# Editing a minibinder against a PemK/MazF family toxin

The target is a bacterial PemK/MazF family toxin from a type II toxin-antitoxin system.

Target sequence: MKDQFEVWRYDFGKDKGGEHPAILISHPDICARGKVVNVLFCTSQRQSRRPYPHEVLLNGADGMDWETFCDCSVLYAVKSAALFGKRGKVTLERRRAIRAQVRNLFRLMATD

Starting binder sequence: MTDYQEIRLLAKRVFESSDTMGEFLKKSREAMAELLDKGEQKKANIYAQISTYVGWEAGGDLSKVTLFKNN

Folding the sequences together gives this model.
Amino acid sequence: MKDQFEVWRYDFGKDKGGEHPAILISHPDICARGKVVNVLFCTSQRQSRRPYPHEVLLNGADGMDWETFCDCSVLYAVKSAALFGKRGKVTLERRRAIRAQVRNLFRLMATD
Amino acid sequence: MTDYQEIRLLAKRVFESSDTMGEFLKKSREAMAELLDKGEQKKANIYAQISTYVGWEAGGDLSKVTLFKNN
Repeated sequence: MKDQFEVWRYDFGKDKGGEHPAILISHPDICARGKVVNVLFCTSQRQSRRPYPHEVLLNGADGMDWETFCDCSVLYAVKSAALFGKRGKVTLERRRAIRAQVRNLFRLMATD
Repeated sequence: MTDYQEIRLLAKRVFESSDTMGEFLKKSREAMAELLDKGEQKKANIYAQISTYVGWEAGGDLSKVTLFKNN
């Protein structure tokens, strides 16, 4: 059973570099029982760079092996059964940052 | 019609046909599953964004949703 803001592994396909951390963003009831869930794509950065405006920086407290950027600009719909290898859960501080970025995405969509 | 316009209309129809948040969430998962089964990953992602916003705006109460009021 999965919960909102848990970090799982997912194969995003060749165009995205294969396996990456995925963060559950769906409503908790959907995370727990849904066959399809929504996730955010994360990519580890081994070279120093600043996060882009829609990225949230995550680290070991969030279940990452290294500093990792959570891309909040696109929500991916995925089959829940394709998520594997739970890594942890995003900290409360980082959940606030992710929620803020996702809300900002929707605000921008609404004005288009 | 753009992919966004198409999927927004789909989400609006699901919203308007749903009496409860639970019904909206169930129908939304079915819509996303159908899109994924057809290989429409981009459209499924767009639906995910719209339906997630509806869920956050509603907070369990669909009457609080304003996203579709003007269109």

All structures and binding effects described here are predicted by computation, not measured in a laboratory.

## Round 1: Q49A

Q49, in the binder's third helix, rests against target residues L75, L105 and M109. Trimming it to alanine decreases predicted affinity relative to the starting design, which remains the parent. A49 only grazes target L75 and F106, although binder L67 gains contact with target A110. A methyl group is probably too short to cover this hydrophobic patch.

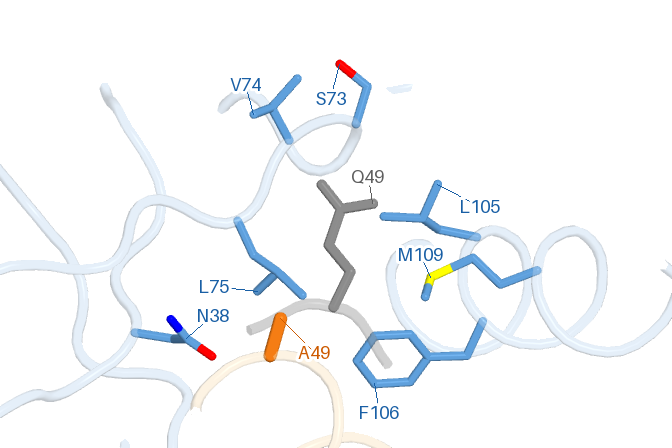
Q49A near target L75, L105, F106 and M109, with the old side chain gray, the new one orange and target residues blue. In every panel, a dashed line is a polar contact in that particular model; the text counts only contacts that most of the models share.

## Round 2: S51T

This edit adds a methyl group to S51, a helix 3 residue that brushes target N38. The variant ranks far worse and has no reliable bound model. Threonine's branch may crowd the site or suit the helix poorly.

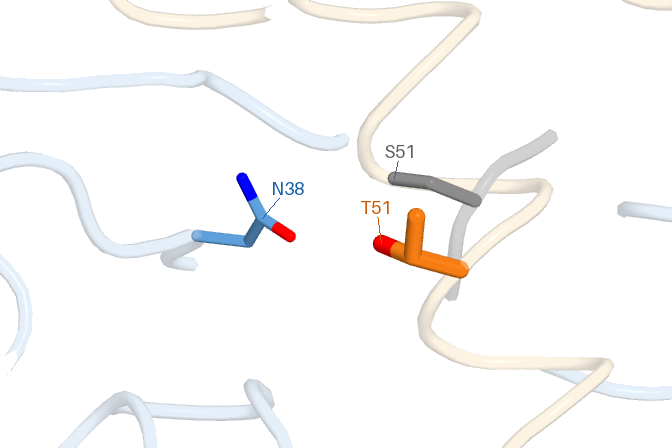
S51T beside target N38.

## Round 3: Q49Y

Tyrosine replaces the glutamine lying against target L75, L105 and M109. Predicted affinity decreases sharply, and the binder can no longer be placed with confidence. Although the patch is hydrophobic, a rigid ring may not fit where a flexible chain does.

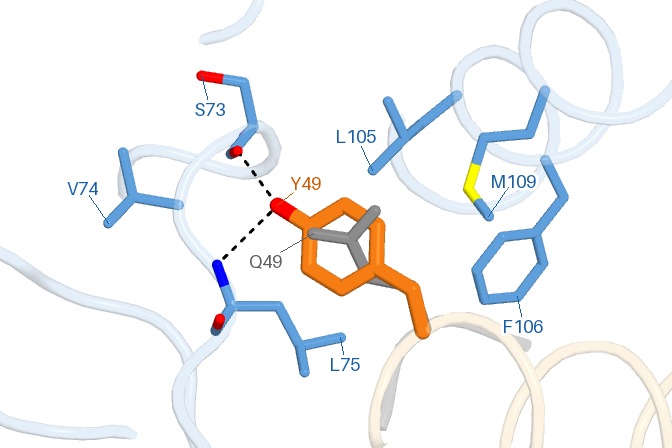
Q49Y among target L75, L105, F106 and M109.

## Round 4: Q49E

Glutamate keeps the shape of Q49 but brings a negative charge to its site against target L75, L105 and M109. This design is predicted to bind more weakly. Of those partners, E49 retains only L75, plausibly because a carboxylate is costly to bury among nonpolar groups.

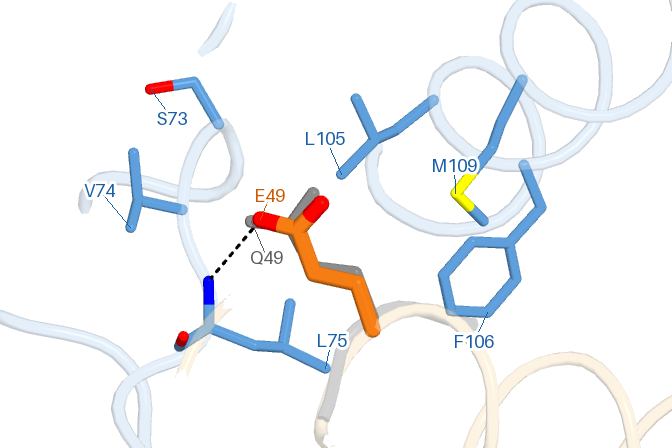
Q49E with target L75, L105 and M109.

## Round 5: A33V/Y53W

Two side chains grow together: A33 in helix 2, which skims target V36 and K79, and Y53 in helix 3, which leans on target F106. The pair ranks worse. No dependable complex emerges, and while added bulk is a possible cause, neither edit can be singled out.

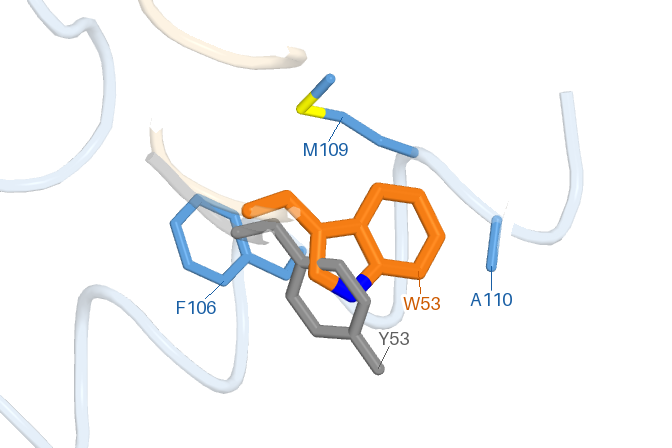
Y53W near target F106, M109 and A110.

## Round 6: Y4G

Y4 reaches from binder helix 1 to target M109. Replacing it with glycine is expected to reduce affinity, and leaves the binding geometry uncertain. Glycine removes the ring that covers the methionine and may also loosen the helix.

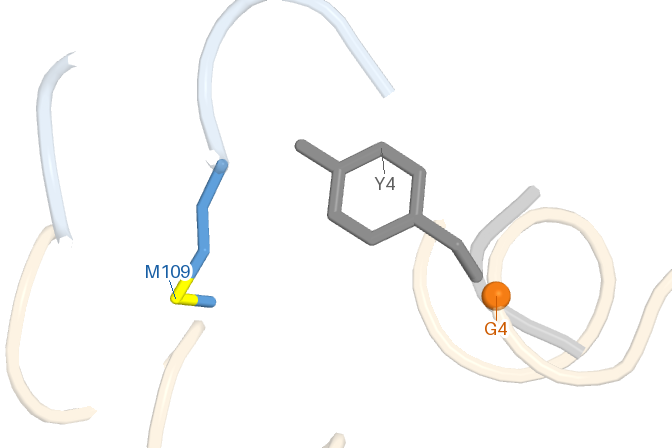
Y4G beside target M109.

## Round 7: Y4F/N45F

Phenylalanine replaces both Y4, which touches target M109, and N45 in helix 3. N45 sits against target L75 and Y76 and hydrogen-bonds to the backbone of target A77. The variant is predicted to bind much more weakly, with no trustworthy placement. Phenylalanine cannot supply the asparagine's hydrogen bond, which is a plausible cause, though the loss of the Y4 hydroxyl may contribute.

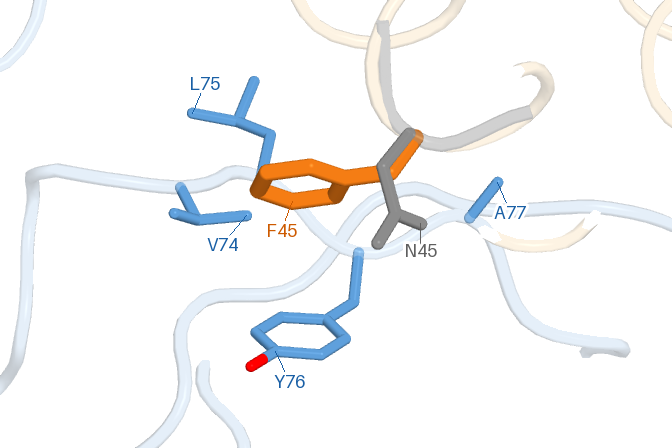
N45F, superimposed on the parent's pose, with target L75, Y76 and A77.

## Round 8: L36V/Q41H

Binder L36, in helix 2, contacts target V36, A77 and V78, while Q41 in helix 3 hydrogen-bonds to the A77 backbone. With valine and histidine in their places, the design ranks far worse. Its contacts cannot be assigned reliably. Both replacements are shorter, so either might fall short of the target strand.

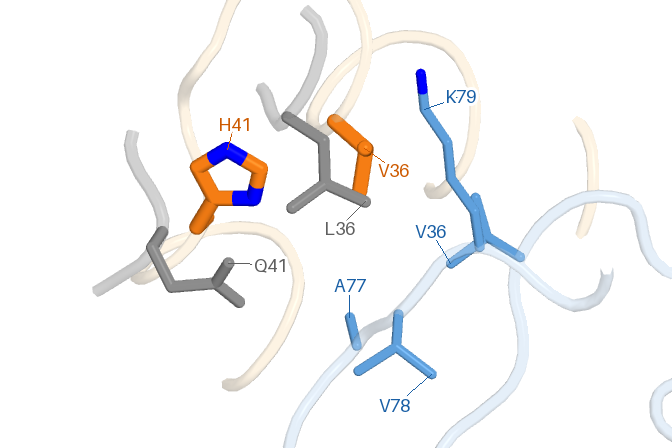
L36V/Q41H with target V36, A77, V78 and K79.

## Round 9: Q49R/T52G

Arginine replaces Q49 against target L75, L105 and M109. One turn along, glycine replaces T52, which hydrogen-bonds to target N38 and touches target L75 and F106. Predicted affinity is about unchanged, so the parent stays.

R49 lies against M109, and G52 scarcely reaches L75. Binder R29 gains target V36, while binder L36 and N45 lose their packing with target A77 and L75, respectively. These contacts do not explain why the pair is tolerated.

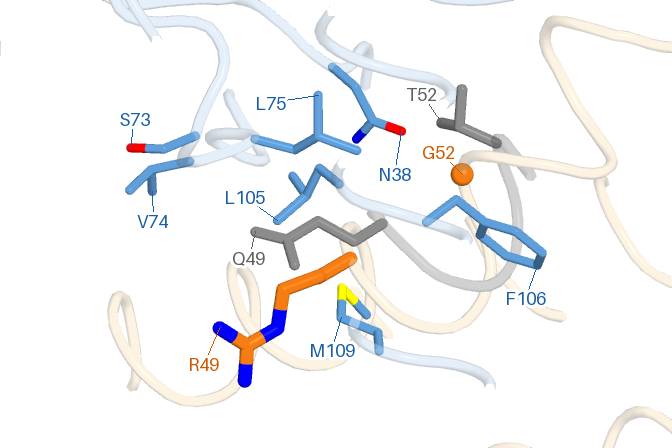
Q49R/T52G near target N38, L75, F106 and M109.

## Round 10: Q41E

Here Q41, hydrogen-bonded to the backbone of target A77, becomes glutamate. The edit is expected to reduce affinity greatly, and yields no convincing bound structure. If the glutamine donates its hydrogen bond to a backbone carbonyl, a charged glutamate cannot substitute despite its similar shape.

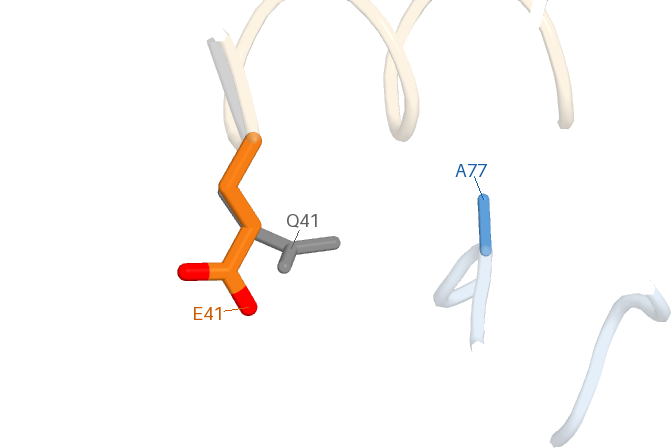
Q41E beside target A77.

## Round 11: Q41F

Phenylalanine now takes the place of the same glutamine at target A77. This variant also ranks far worse, with its position on the target unresolved. Together, the edits at position 41 suggest a need for both the reach and the amide of glutamine.

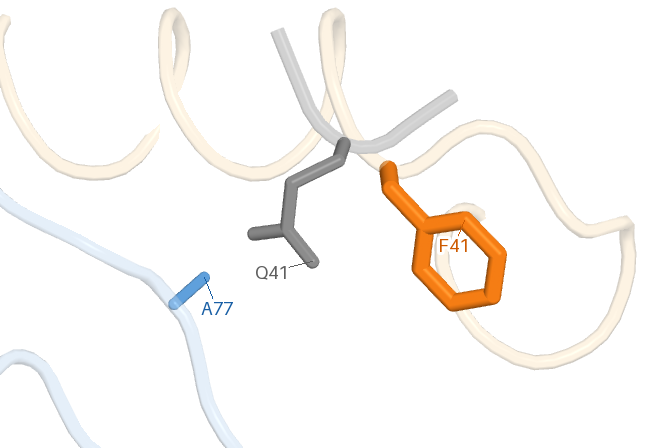
Q41F beside target A77.

## Round 12: G55D

G55 in helix 3 has no consistent contact with the target. With aspartate there, predicted affinity increases greatly, and the variant becomes the parent. D55 makes only glancing contact with target H27, too little to explain so large a change. Replacing glycine may steady the helix, and the carboxylate may suit the nearby histidine.

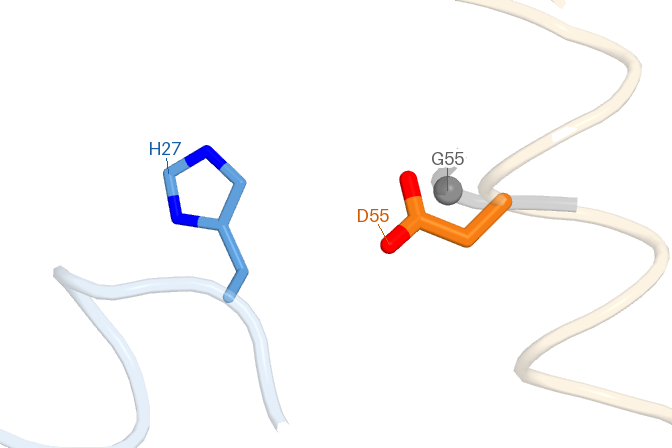
G55D near target H27.

## Round 13: R29S/W56F

Both edits shrink a side chain. R29 in helix 2 rests on target I30, and W56 in helix 3 contacts target I25, R99, V102, R103 and F106. The pair is predicted to bind more tightly and is carried forward with G55D.

S29 hydrogen-bonds to the backbone of target V36, while F56 retains R99 and V102. Binder A33 and Q41 now meet target K35 and Y76, respectively, and the binder's A48 backbone bonds to target N38. Binder N45 and Q49 give up some contacts around target L75. The smaller residues may let the helices settle differently, but their contributions cannot be separated.

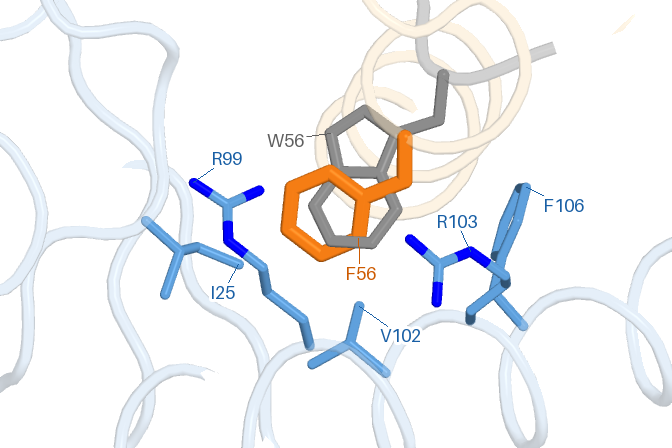
W56F among target I25, R99, V102, R103 and F106.

## Round 14: L25F/D55K

Binder L25, in helix 2 against target H27 and I30, becomes phenylalanine. D55, which lightly touches target S26 and H27, becomes lysine. Predicted affinity decreases.

F25 keeps both partners, K55 hydrogen-bonds to the backbone of target I25, and binder T52 and F56 gain target F106. However, the contacts just acquired by binder A33, Q41 and A48 disappear. Either the larger ring or the reversed charge may shift the binder away from the target's strands.

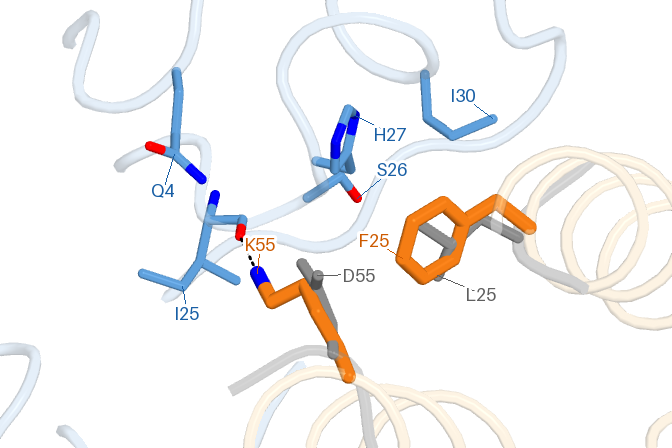
L25F/D55K with target I25, S26, H27 and I30.

## Round 15: Q49R

In the current parent, Q49 touches target L75, F106 and M109. Arginine alone ranks about the same and is not kept. R49 holds L75 and F106, and binder Y4 gains a hydrogen bond to the target A110 backbone, but binder A48 and S51 lose theirs to target N38. Arginine's flexible stem can probably stand in for glutamine's while its charge stays exposed.

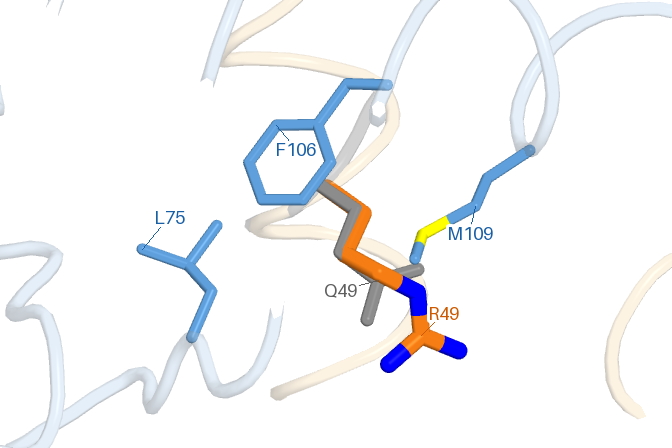
Q49R near target L75, F106 and M109.

## Round 16: M21L

M21 in helix 2 makes no lasting target contact. Changing it to leucine is expected to enhance affinity, and this design becomes the parent. L21 merely brushes target H27, but binder D55 now hydrogen-bonds to the H27 backbone. Binder F56 gains target I25 and R103, while binder A48 loses target L75. The benefit may be indirect, with leucine helping to seat the end of helix 3.

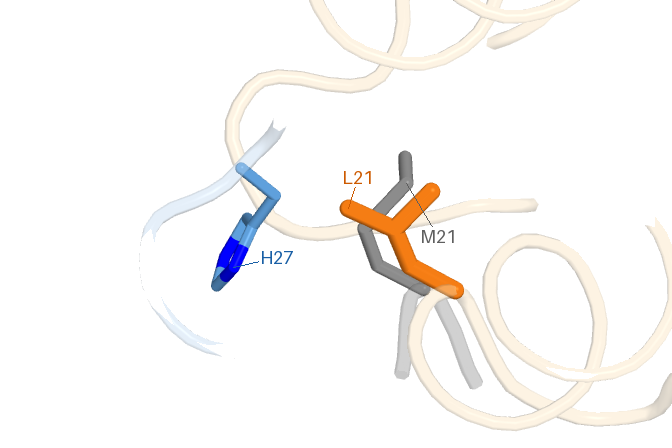
M21L near target H27.

## Round 17: A33S

Serine adds a hydroxyl to A33, which sits at the fringe of target K35, V36 and K79. Predicted affinity holds about steady, and the parent is retained. S33 makes the same light contacts, suggesting that the hydroxyl finds no useful partner.

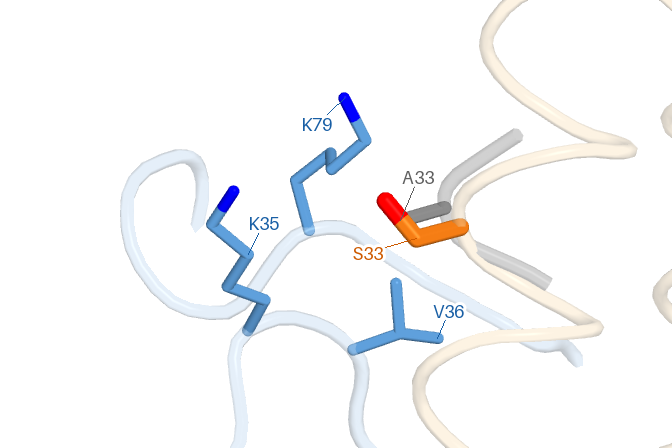
A33S with target K35, V36 and K79.

## Round 18: S29L/N45I

Hydrophobic side chains replace two polar ones. S29 hydrogen-bonds to the target backbone at V36, and N45 does so at A77 while touching target Y76. The variant ranks far worse and is set aside.

L29 contacts target I30, G34 and V36, and I45 keeps Y76, but both hydrogen bonds vanish. Binder Q41 also loses its bond to A77, and binder M32 and L36 lose target V36 and V78, respectively. The added nonpolar contact apparently cannot make up for these losses, though neither edit is tested alone.

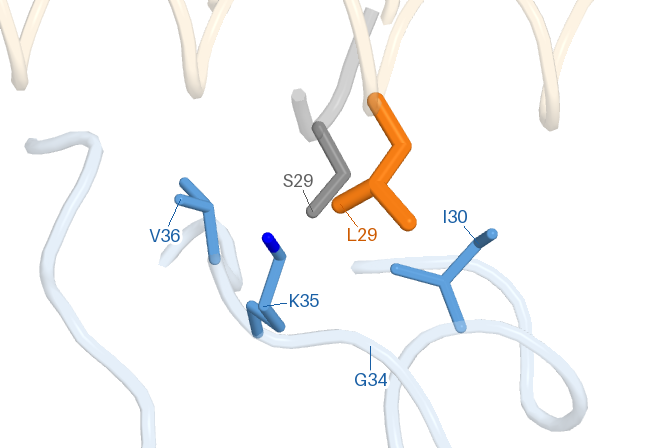
S29L among target I30, G34, K35 and V36.

## The resulting design

The best design overall comes from round 16. It carries M21L/R29S/G55D/W56F, ranks far better than the start and has a confidently predicted interface.

Final binder sequence: MTDYQEIRLLAKRVFESSDTLGEFLKKSSEAMAELLDKGEQKKANIYAQISTYVDFEAGGDLSKVTLFKNN

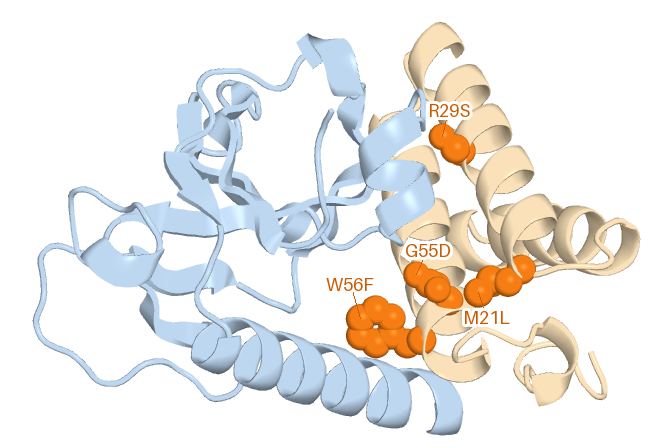
The final complex, with the target pale blue, the binder pale orange and side chains that differ from the start as orange spheres.

## What this target wants from a binder

The predictions favor polar side chains that reach the target's backbone: binder Q41 and N45 at target A77, S29 at target V36, and D55 at target H27. Aspartate in place of glycine at 55 gives the largest predicted gain. In the middle of the interface, binder S51, T52 and the A48 backbone hydrogen-bond to target N38, although T52G is tolerated alongside Q49R.

Around these bonds, the models favor nonpolar packing. Binder L25, M32 and L36 cover target I30, V36 and V78, while aromatic Y53 and F56 meet the target's helical surface around F106. Binder position 21 prefers leucine to methionine, and position 49 suits a long, flexible glutamine or arginine.

The predictions argue against giving up the amides at binder positions 41 and 45, and against threonine at 51, glycine at 4, or a tiny, acidic or aromatic residue at 49. Extra bulk at 25 or 53, valine at 33 or 36, leucine at 29 and lysine at 55 also deserve caution, though the evidence for each comes only from paired edits.